# Nanobody variants against an AfsR/SARP family regulator

The nanobody covered a largely hydrophobic helical face of its target, an AfsR/SARP family transcriptional regulator from Micromonospora, along with neighbouring loops bearing charged side chains. All structures and binding changes described here were computed, and none was observed experimentally.

Target: MGTPKQQLVLVMLALHGGRVVTTDALVDELWPEQPPRSAVANVRTYAGNLRRAFERQNGPTIVRLPGGYRIDLTDE

Starting nanobody: QVQLQESGGGLVQAGGSLRLSCAASGNIFSILGVGWYRQAPGKEREFVAGIGSLVTLYADSVKGRFTISRDNAKNTVYLQMNSLKPEDTAVYYCAAIVLPGLKTYWGQGTQVTVSS

Co-folded model of the target and the binder:
Amino acid sequence: MGTPKQQLVLVMLALHGGRVVTTDALVDELWPEQPPRSAVANVRTYAGNLRRAFERQNGPTIVRLPGGYRIDLTDE
Amino acid sequence: QVQLQESGGGLVQAGGSLRLSCAASGNIFSILGVGWYRQAPGKEREFVAGIGSLVTLYADSVKGRFTISRDNAKNTVYLQMNSLKPEDTAVYYCAAIVLPGLKTYWGQGTQVTVSS
Repeated sequence: MGTPKQQLVLVMLALHGGRVVTTDALVDELWPEQPPRSAVANVRTYAGNLRRAFERQNGPTIVRLPGGYRIDLTDE
Repeated sequence: QVQLQESGGGLVQAGGSLRLSCAASGNIFSILGVGWYRQAPGKEREFVAGIGSLVTLYADSVKGRFTISRDNAKNTVYLQMNSLKPEDTAVYYCAAIVLPGLKTYWGQGTQVTVSS
């Protein structure tokens, strides 16, 4: 499901399924030491790519919210 | 299908330590990540810590006190809980997020009780 950083976004959202993960939390995890100036925009791109990929496959929904992102998952 | 079995809960005095284990079986190669969650009576379940192939994650309330790790040979994820506080008292659940579809499989839970 995309680049390594995009996969990390997916793991973070999935582990918090149904709850908002803040943009700051995503940035801190993706770049623990020194985020690029474009970090917020990069996160938005990664989340957008994941959302579109899931839409094509009728997969889970990724919602953009003020301050962060959420993925809605199914329980078994 | 993935099955999860938690163990290692119990009663401990404040300041003490416990190690929880989450042993996975079944279709383990489809697991994207494993999380620990906890629920105290009358409260919503909350995220505690999680581990994927390239990441470990912690709730702010446990950073510096809890450590998540895994042993791939045993298909087991561990939660080392140090400096325990009474507010850590809860039932602890592990959950596996699996591909495809990001379905979630839950363990049965293990009780952790921290006395003052």

Residues are numbered sequentially along each chain, without an antibody numbering scheme. Mutations always refer to the binder, and each variant was compared with the template, the best design up to that point.

## 1. G101P

The model said G101P strengthened the interface. In CDR3, glycine had grazed target P60 and T74, while proline made no lasting contact. Binder L99 gained packing on target M1, and binder L32 and V55 lost target V11. Proline restricts the backbone, so it may have helped by shaping the loop. This variant became the template.

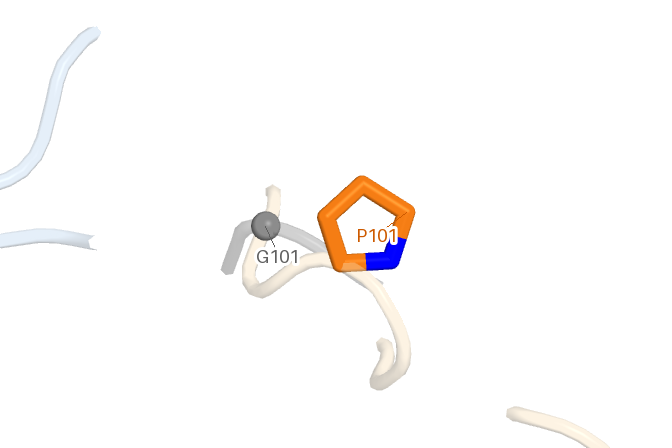
G101P, with no target residue near enough to draw; close-ups show old side chains in gray, new ones in orange and target residues in blue. These views use one predicted model apiece and draw its polar contacts as dashes; the text counts only contacts that most of the models share.

## 2. L32I+V55Y+L99E

Predicted affinity for L32I+V55Y+L99E fell sharply, and the model could not place the binder reliably. In the template, binder L32 had packed on target L10, V55 on target L8 and E29, and L99 on target M1. Added bulk or charge may have suited these mostly nonpolar contacts poorly, but no mutation could be singled out.

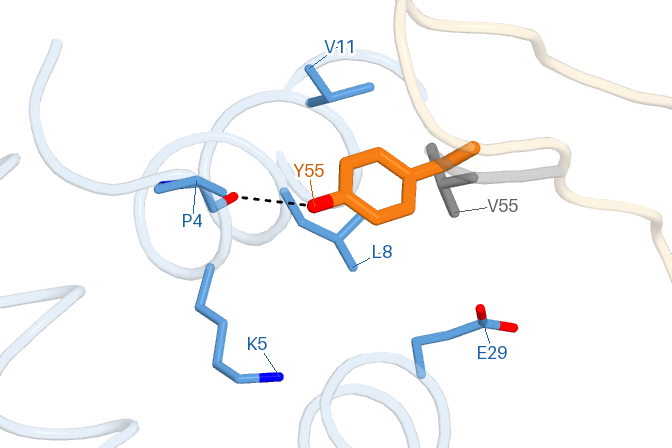
V55Y with target P4, K5, L8, V11 and E29.

## 3. G35R

With G35R, the binder was predicted to bind less readily. The CDR1 glycine had only brushed target L15. Arginine hydrogen-bonded to that residue's backbone and packed on target L15 and H16, but lay near the like charge of target R19. The framework lost its Y37 hydrogen bond to target L15, E44 salt bridge to target R19 and F47 packing on target H16, which probably outweighed the gains.

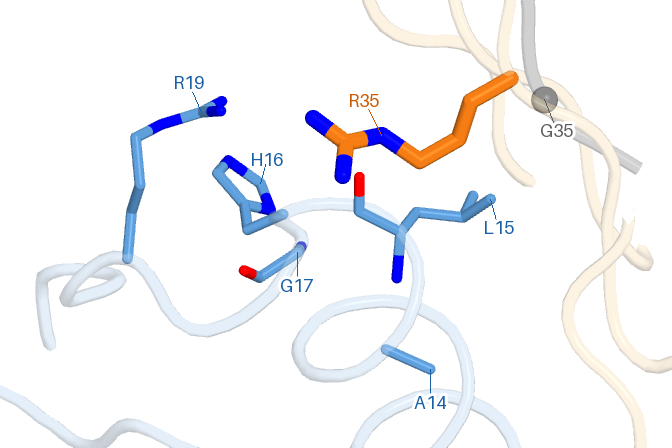
G35R with target A14, L15, H16, G17 and R19.

## 4. L32F+G35L+L57N

L32F+G35L+L57N pushed predicted binding far downward, leaving no dependable pose. Asparagine replaced a CDR2 leucine that had packed on target M12 and E29, while CDR1 gained bulk beside target L10 and L15. Lost hydrophobic contact and crowding were both plausible causes.

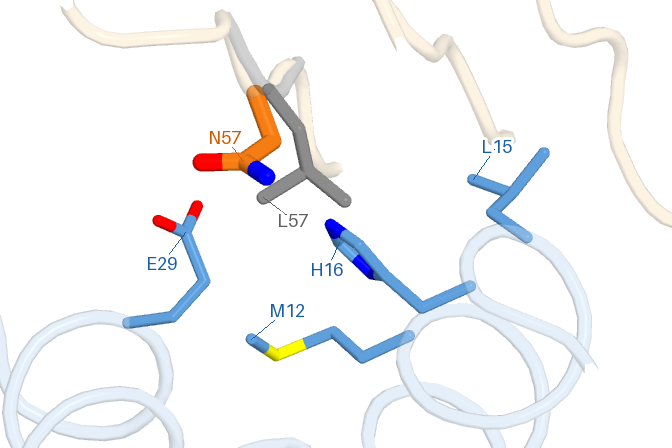
L57N with target M12, L15, H16 and E29, the variant laid onto the earlier pose.

## 5. G35Y+T104S+Y105W

According to the model, G35Y+T104S+Y105W greatly decreased binding, and the binder's placement was uncertain. The original residues had made only light contact: G35 with target L15, and T104 and Y105 around target E76. A ring at position 35 may have lacked room, though it was not tested alone.

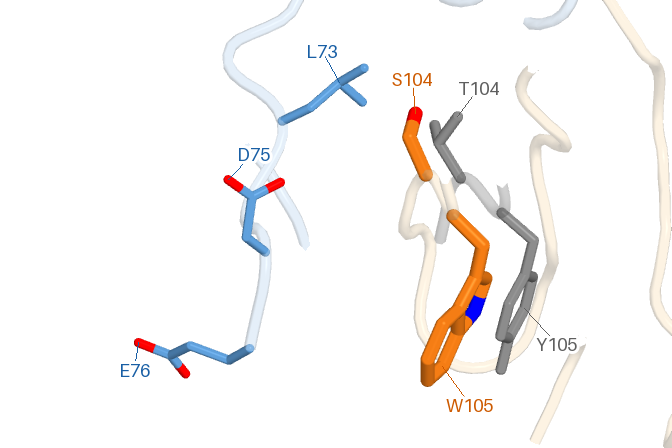
T104S+Y105W with target L73, D75 and E76.

## 6. L32F+V34L+L99F

L32F+V34L+L99F was expected to weaken binding severely and gave no trustworthy pose. Each mutation enlarged a hydrophobic side chain, beside target L10, L15 and M1 respectively. The earlier contacts did not reveal which was responsible.

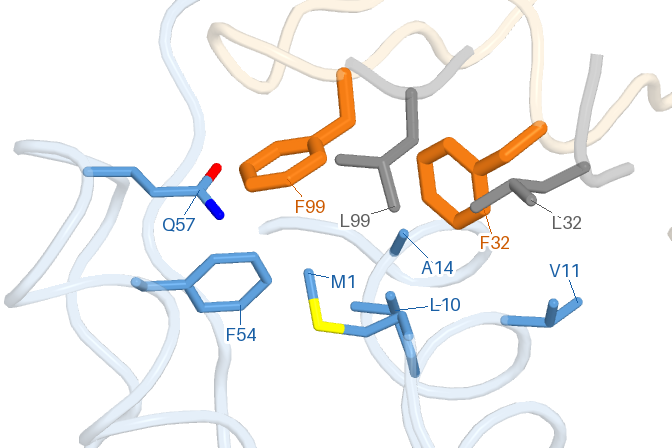
L99F+L32F with target M1, L10, V11, A14, F54 and Q57.

## 7. G50P+L54R+Y105A

The model said G50P+L54R+Y105A weakened the interface. In CDR2, P50 packed on target M12, where glycine had skimmed target L15. R54 left target P4 and L8 to pack on target E29 and P32, its backbone hydrogen-bonding to E29. A105 lost a light contact with target E76. The salt bridge from binder E44 to target R19 also disappeared, possibly reflecting a less favorable seating.

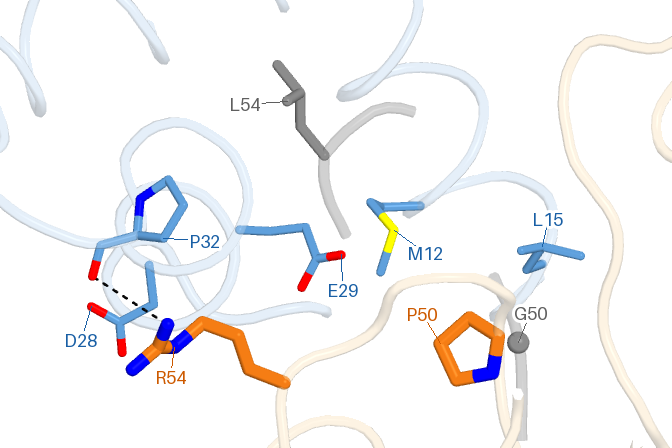
L54R+G50P with target M12, L15, D28, E29 and P32, the old binder laid onto the new pose.

## 8. G35R+G50S+L102V

Predicted affinity for G35R+G50S+L102V dropped steeply, with no credible pose. Both glycines beside target L15 gained side chains, and the CDR3 leucine that had packed on target F54, P60, I71 and L73 was shortened. G35R had already been unfavorable alone, but each mutation's share remained unknown.

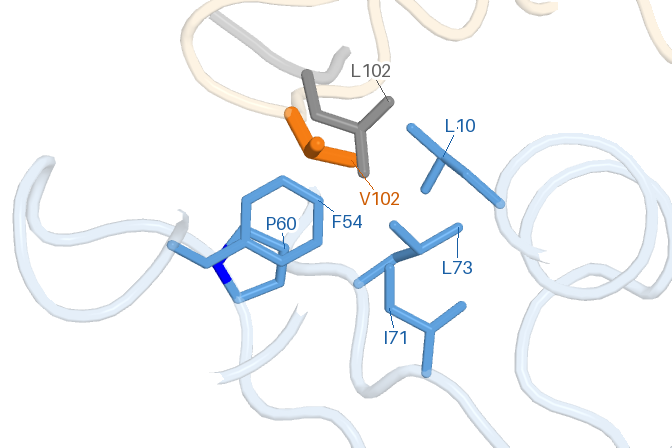
L102V with target L10, F54, P60, I71 and L73.

## 9. L102V

With L102V alone, the binder was predicted to engage less readily. Valine kept target F54 and P60 but lost I71 and L73, and renewed packing of binder L32 on target V11 did not compensate. This hydrophobic patch apparently needed leucine's reach.

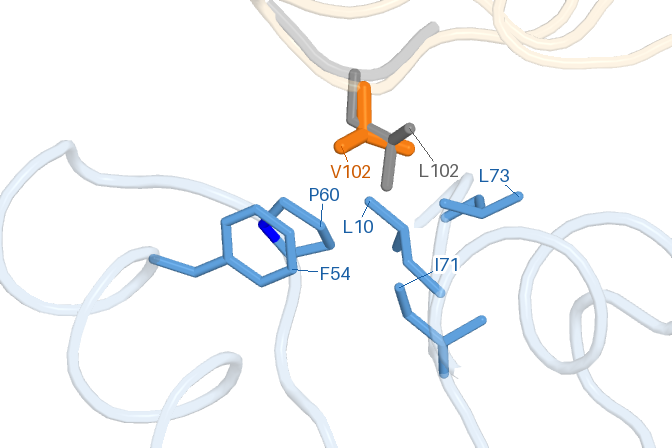
L102V with target L10, F54, P60, I71 and L73.

## 10. T104R

T104R pushed predicted binding strongly upward. Threonine had lightly touched target L73, D75 and E76. Arginine packed on L73, formed a salt bridge with D75 and made a backbone-to-backbone hydrogen bond with E76. Binder K103 gained a salt bridge to target E76, W106 packed on target D75 and I97 on target L15, although binder L32 loosened from target L10. A long, positive side chain evidently suited this acidic end of the target. T104R joined G101P in the template.

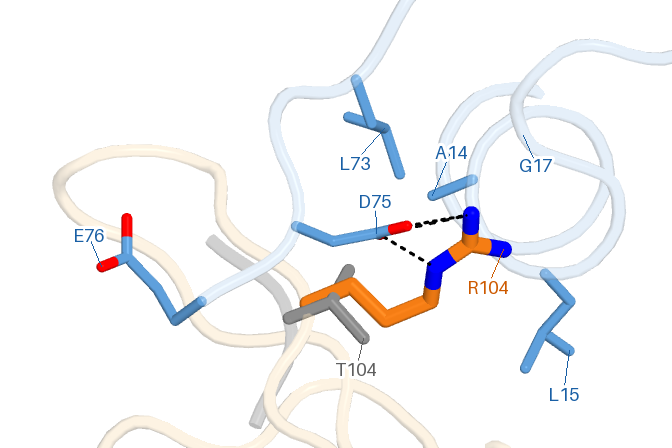
T104R with target A14, L15, G17, L73, D75 and E76.

## 11. K103R

According to the model, K103R left binding essentially unaffected. Arginine kept lysine's packing and salt bridge with target E76 and added packing on target T74. Either positive side chain seemed adequate, and the template kept lysine.

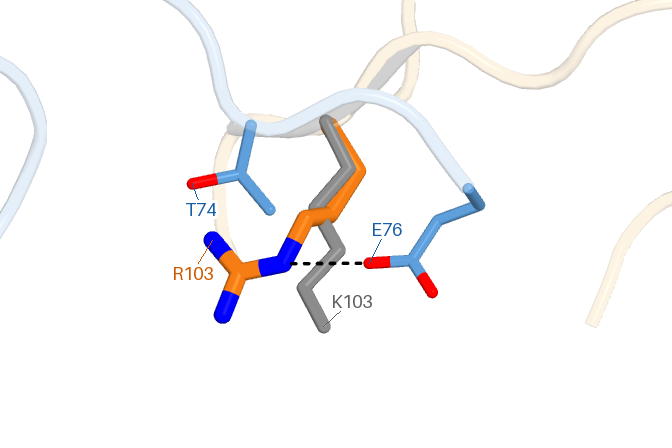
K103R with target T74 and E76.

## 12. L32F

L32F was expected to leave binding about as it was. Leucine had grazed target L10 and V11, whereas phenylalanine packed on both and reached target M1 and Q7. Binder I97 lost its packing on target L15, perhaps offsetting the gain. The template stayed unchanged.

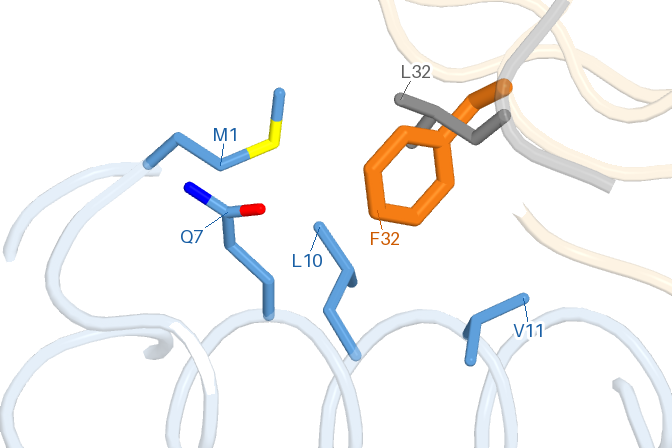
L32F with target M1, Q7, L10 and V11.

## 13. G50V+T56Y+L99Y

The model said G50V+T56Y+L99Y weakened the interface greatly. V50 packed on target L15, which binder I97 lost, and Y56 gave up threonine's faint contact with target E29. Y99 kept target M1, added packing on target F54 and hydrogen-bonded to target Q57. These mostly added contacts did not explain so large a decline.

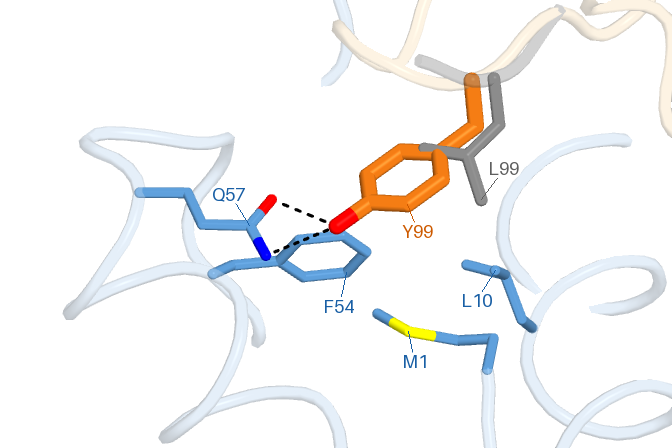
L99Y with target M1, L10, F54 and Q57.

## 14. G50E+L57I+L99Y

Predicted affinity for G50E+L57I+L99Y went down. E50 placed a charged side chain against hydrophobic target L15, I57 shifted from target M12 and E29 to L15 and H16, and Y99 spread from target M1 onto L10 and F54. As with G35R, binder Y37, E44 and F47 lost their original contacts, a likely cost.

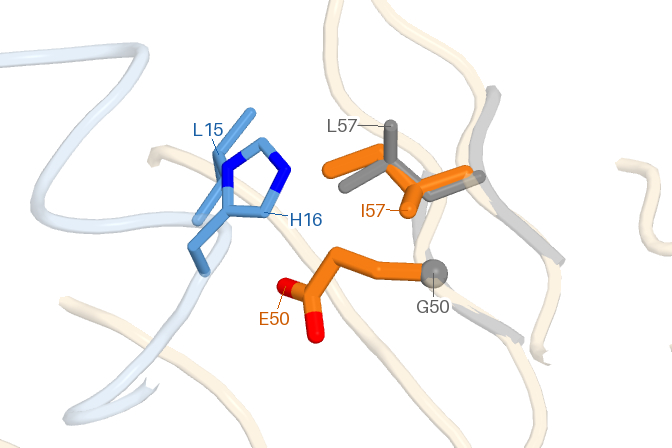
L57I+G50E with target L15 and H16, the old binder laid onto the new pose.

## 15. L54S

With L54S, the binder was predicted to bind much as before. Leucine had packed on target P4, and serine made no persistent contact, suggesting that this packing contributed little. Leucine was retained.

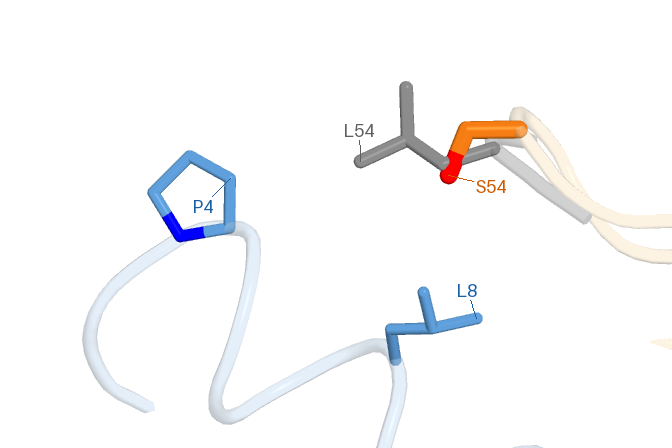
L54S with target P4 and L8.

## 16. L32F+G52S+K103R

L32F+G52S+K103R pushed predicted binding upward. F32 packed on target L10 and V11, and S52 brushed target V11, where glycine had made no steady contact. R103 held target E76 and added T74. Binder L54 moved from target P4 to Q7 and L8, while I97 lost target L15. L32F and K103R had each been neutral alone, so the gain could have come from G52S or from the combination. All three entered the template.

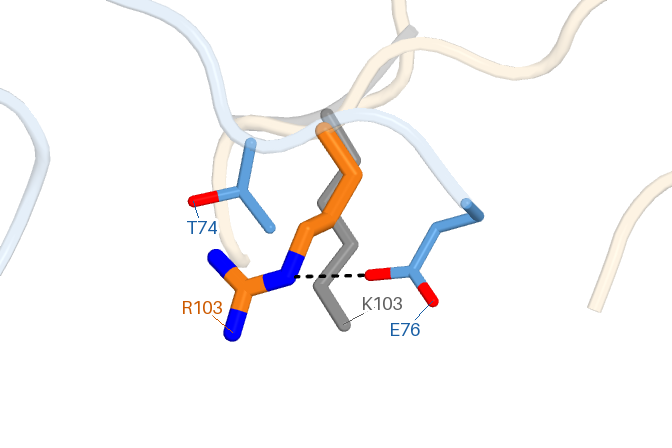
K103R with target T74 and E76.

## 17. G50Y

According to the model, G50Y greatly decreased binding. Where glycine had only grazed target L15, tyrosine packed on target V11 and L15. However, binder F32 lost target L10 and binder L57 lost target M12. The ring may have disturbed the fit against the helix, consistent with the decline of every variant that replaced G50.

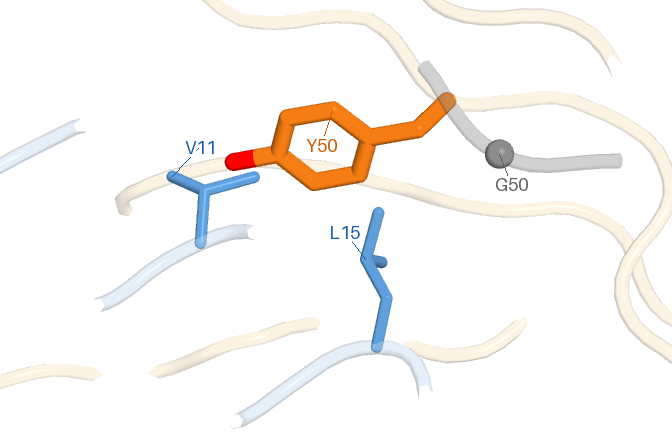
G50Y with target V11 and L15.

## What the predictions favored

The best design carried L32F+G52S+G101P+K103R+T104R. It was predicted to bind far better than the starting nanobody, with a confidently modelled interface.

Final nanobody: QVQLQESGGGLVQAGGSLRLSCAASGNIFSIFGVGWYRQAPGKEREFVAGISSLVTLYADSVKGRFTISRDNAKNTVYLQMNSLKPEDTAVYYCAAIVLPPLRRYWGQGTQVTVSS

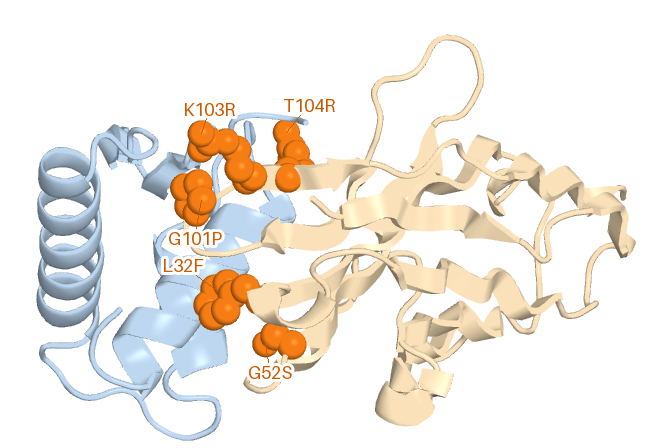
The final complex, with the target pale blue, the binder pale orange and side chains differing from the start as orange spheres.

The predictions favored positive CDR3 side chains against the target's acidic end: arginine at 104 for target D75, and lysine or arginine at 103 for target E76. They also preferred proline to glycine at 101, and leucine to valine at 102 for the patch around target F54, P60 and L73.

On the helical face, the best design used hydrophobic side chains: leucine or phenylalanine served at 32 beside target L10 and V11, V55 met target L8, L57 met target M12, and I97 met target A14. Position 54 tolerated serine. The framework supplied the Y37 hydrogen bond to target L15, F47 packing on target H16 and the E44 salt bridge to target R19.

The predictions argued against disturbing those framework contacts, shortening binder L102, or replacing binder G35 and G50. Every variant that added a side chain at either glycine fared worse, although only G35R and G50Y were tested alone. Beside target L15, the model appeared to favor leaving room over adding contact.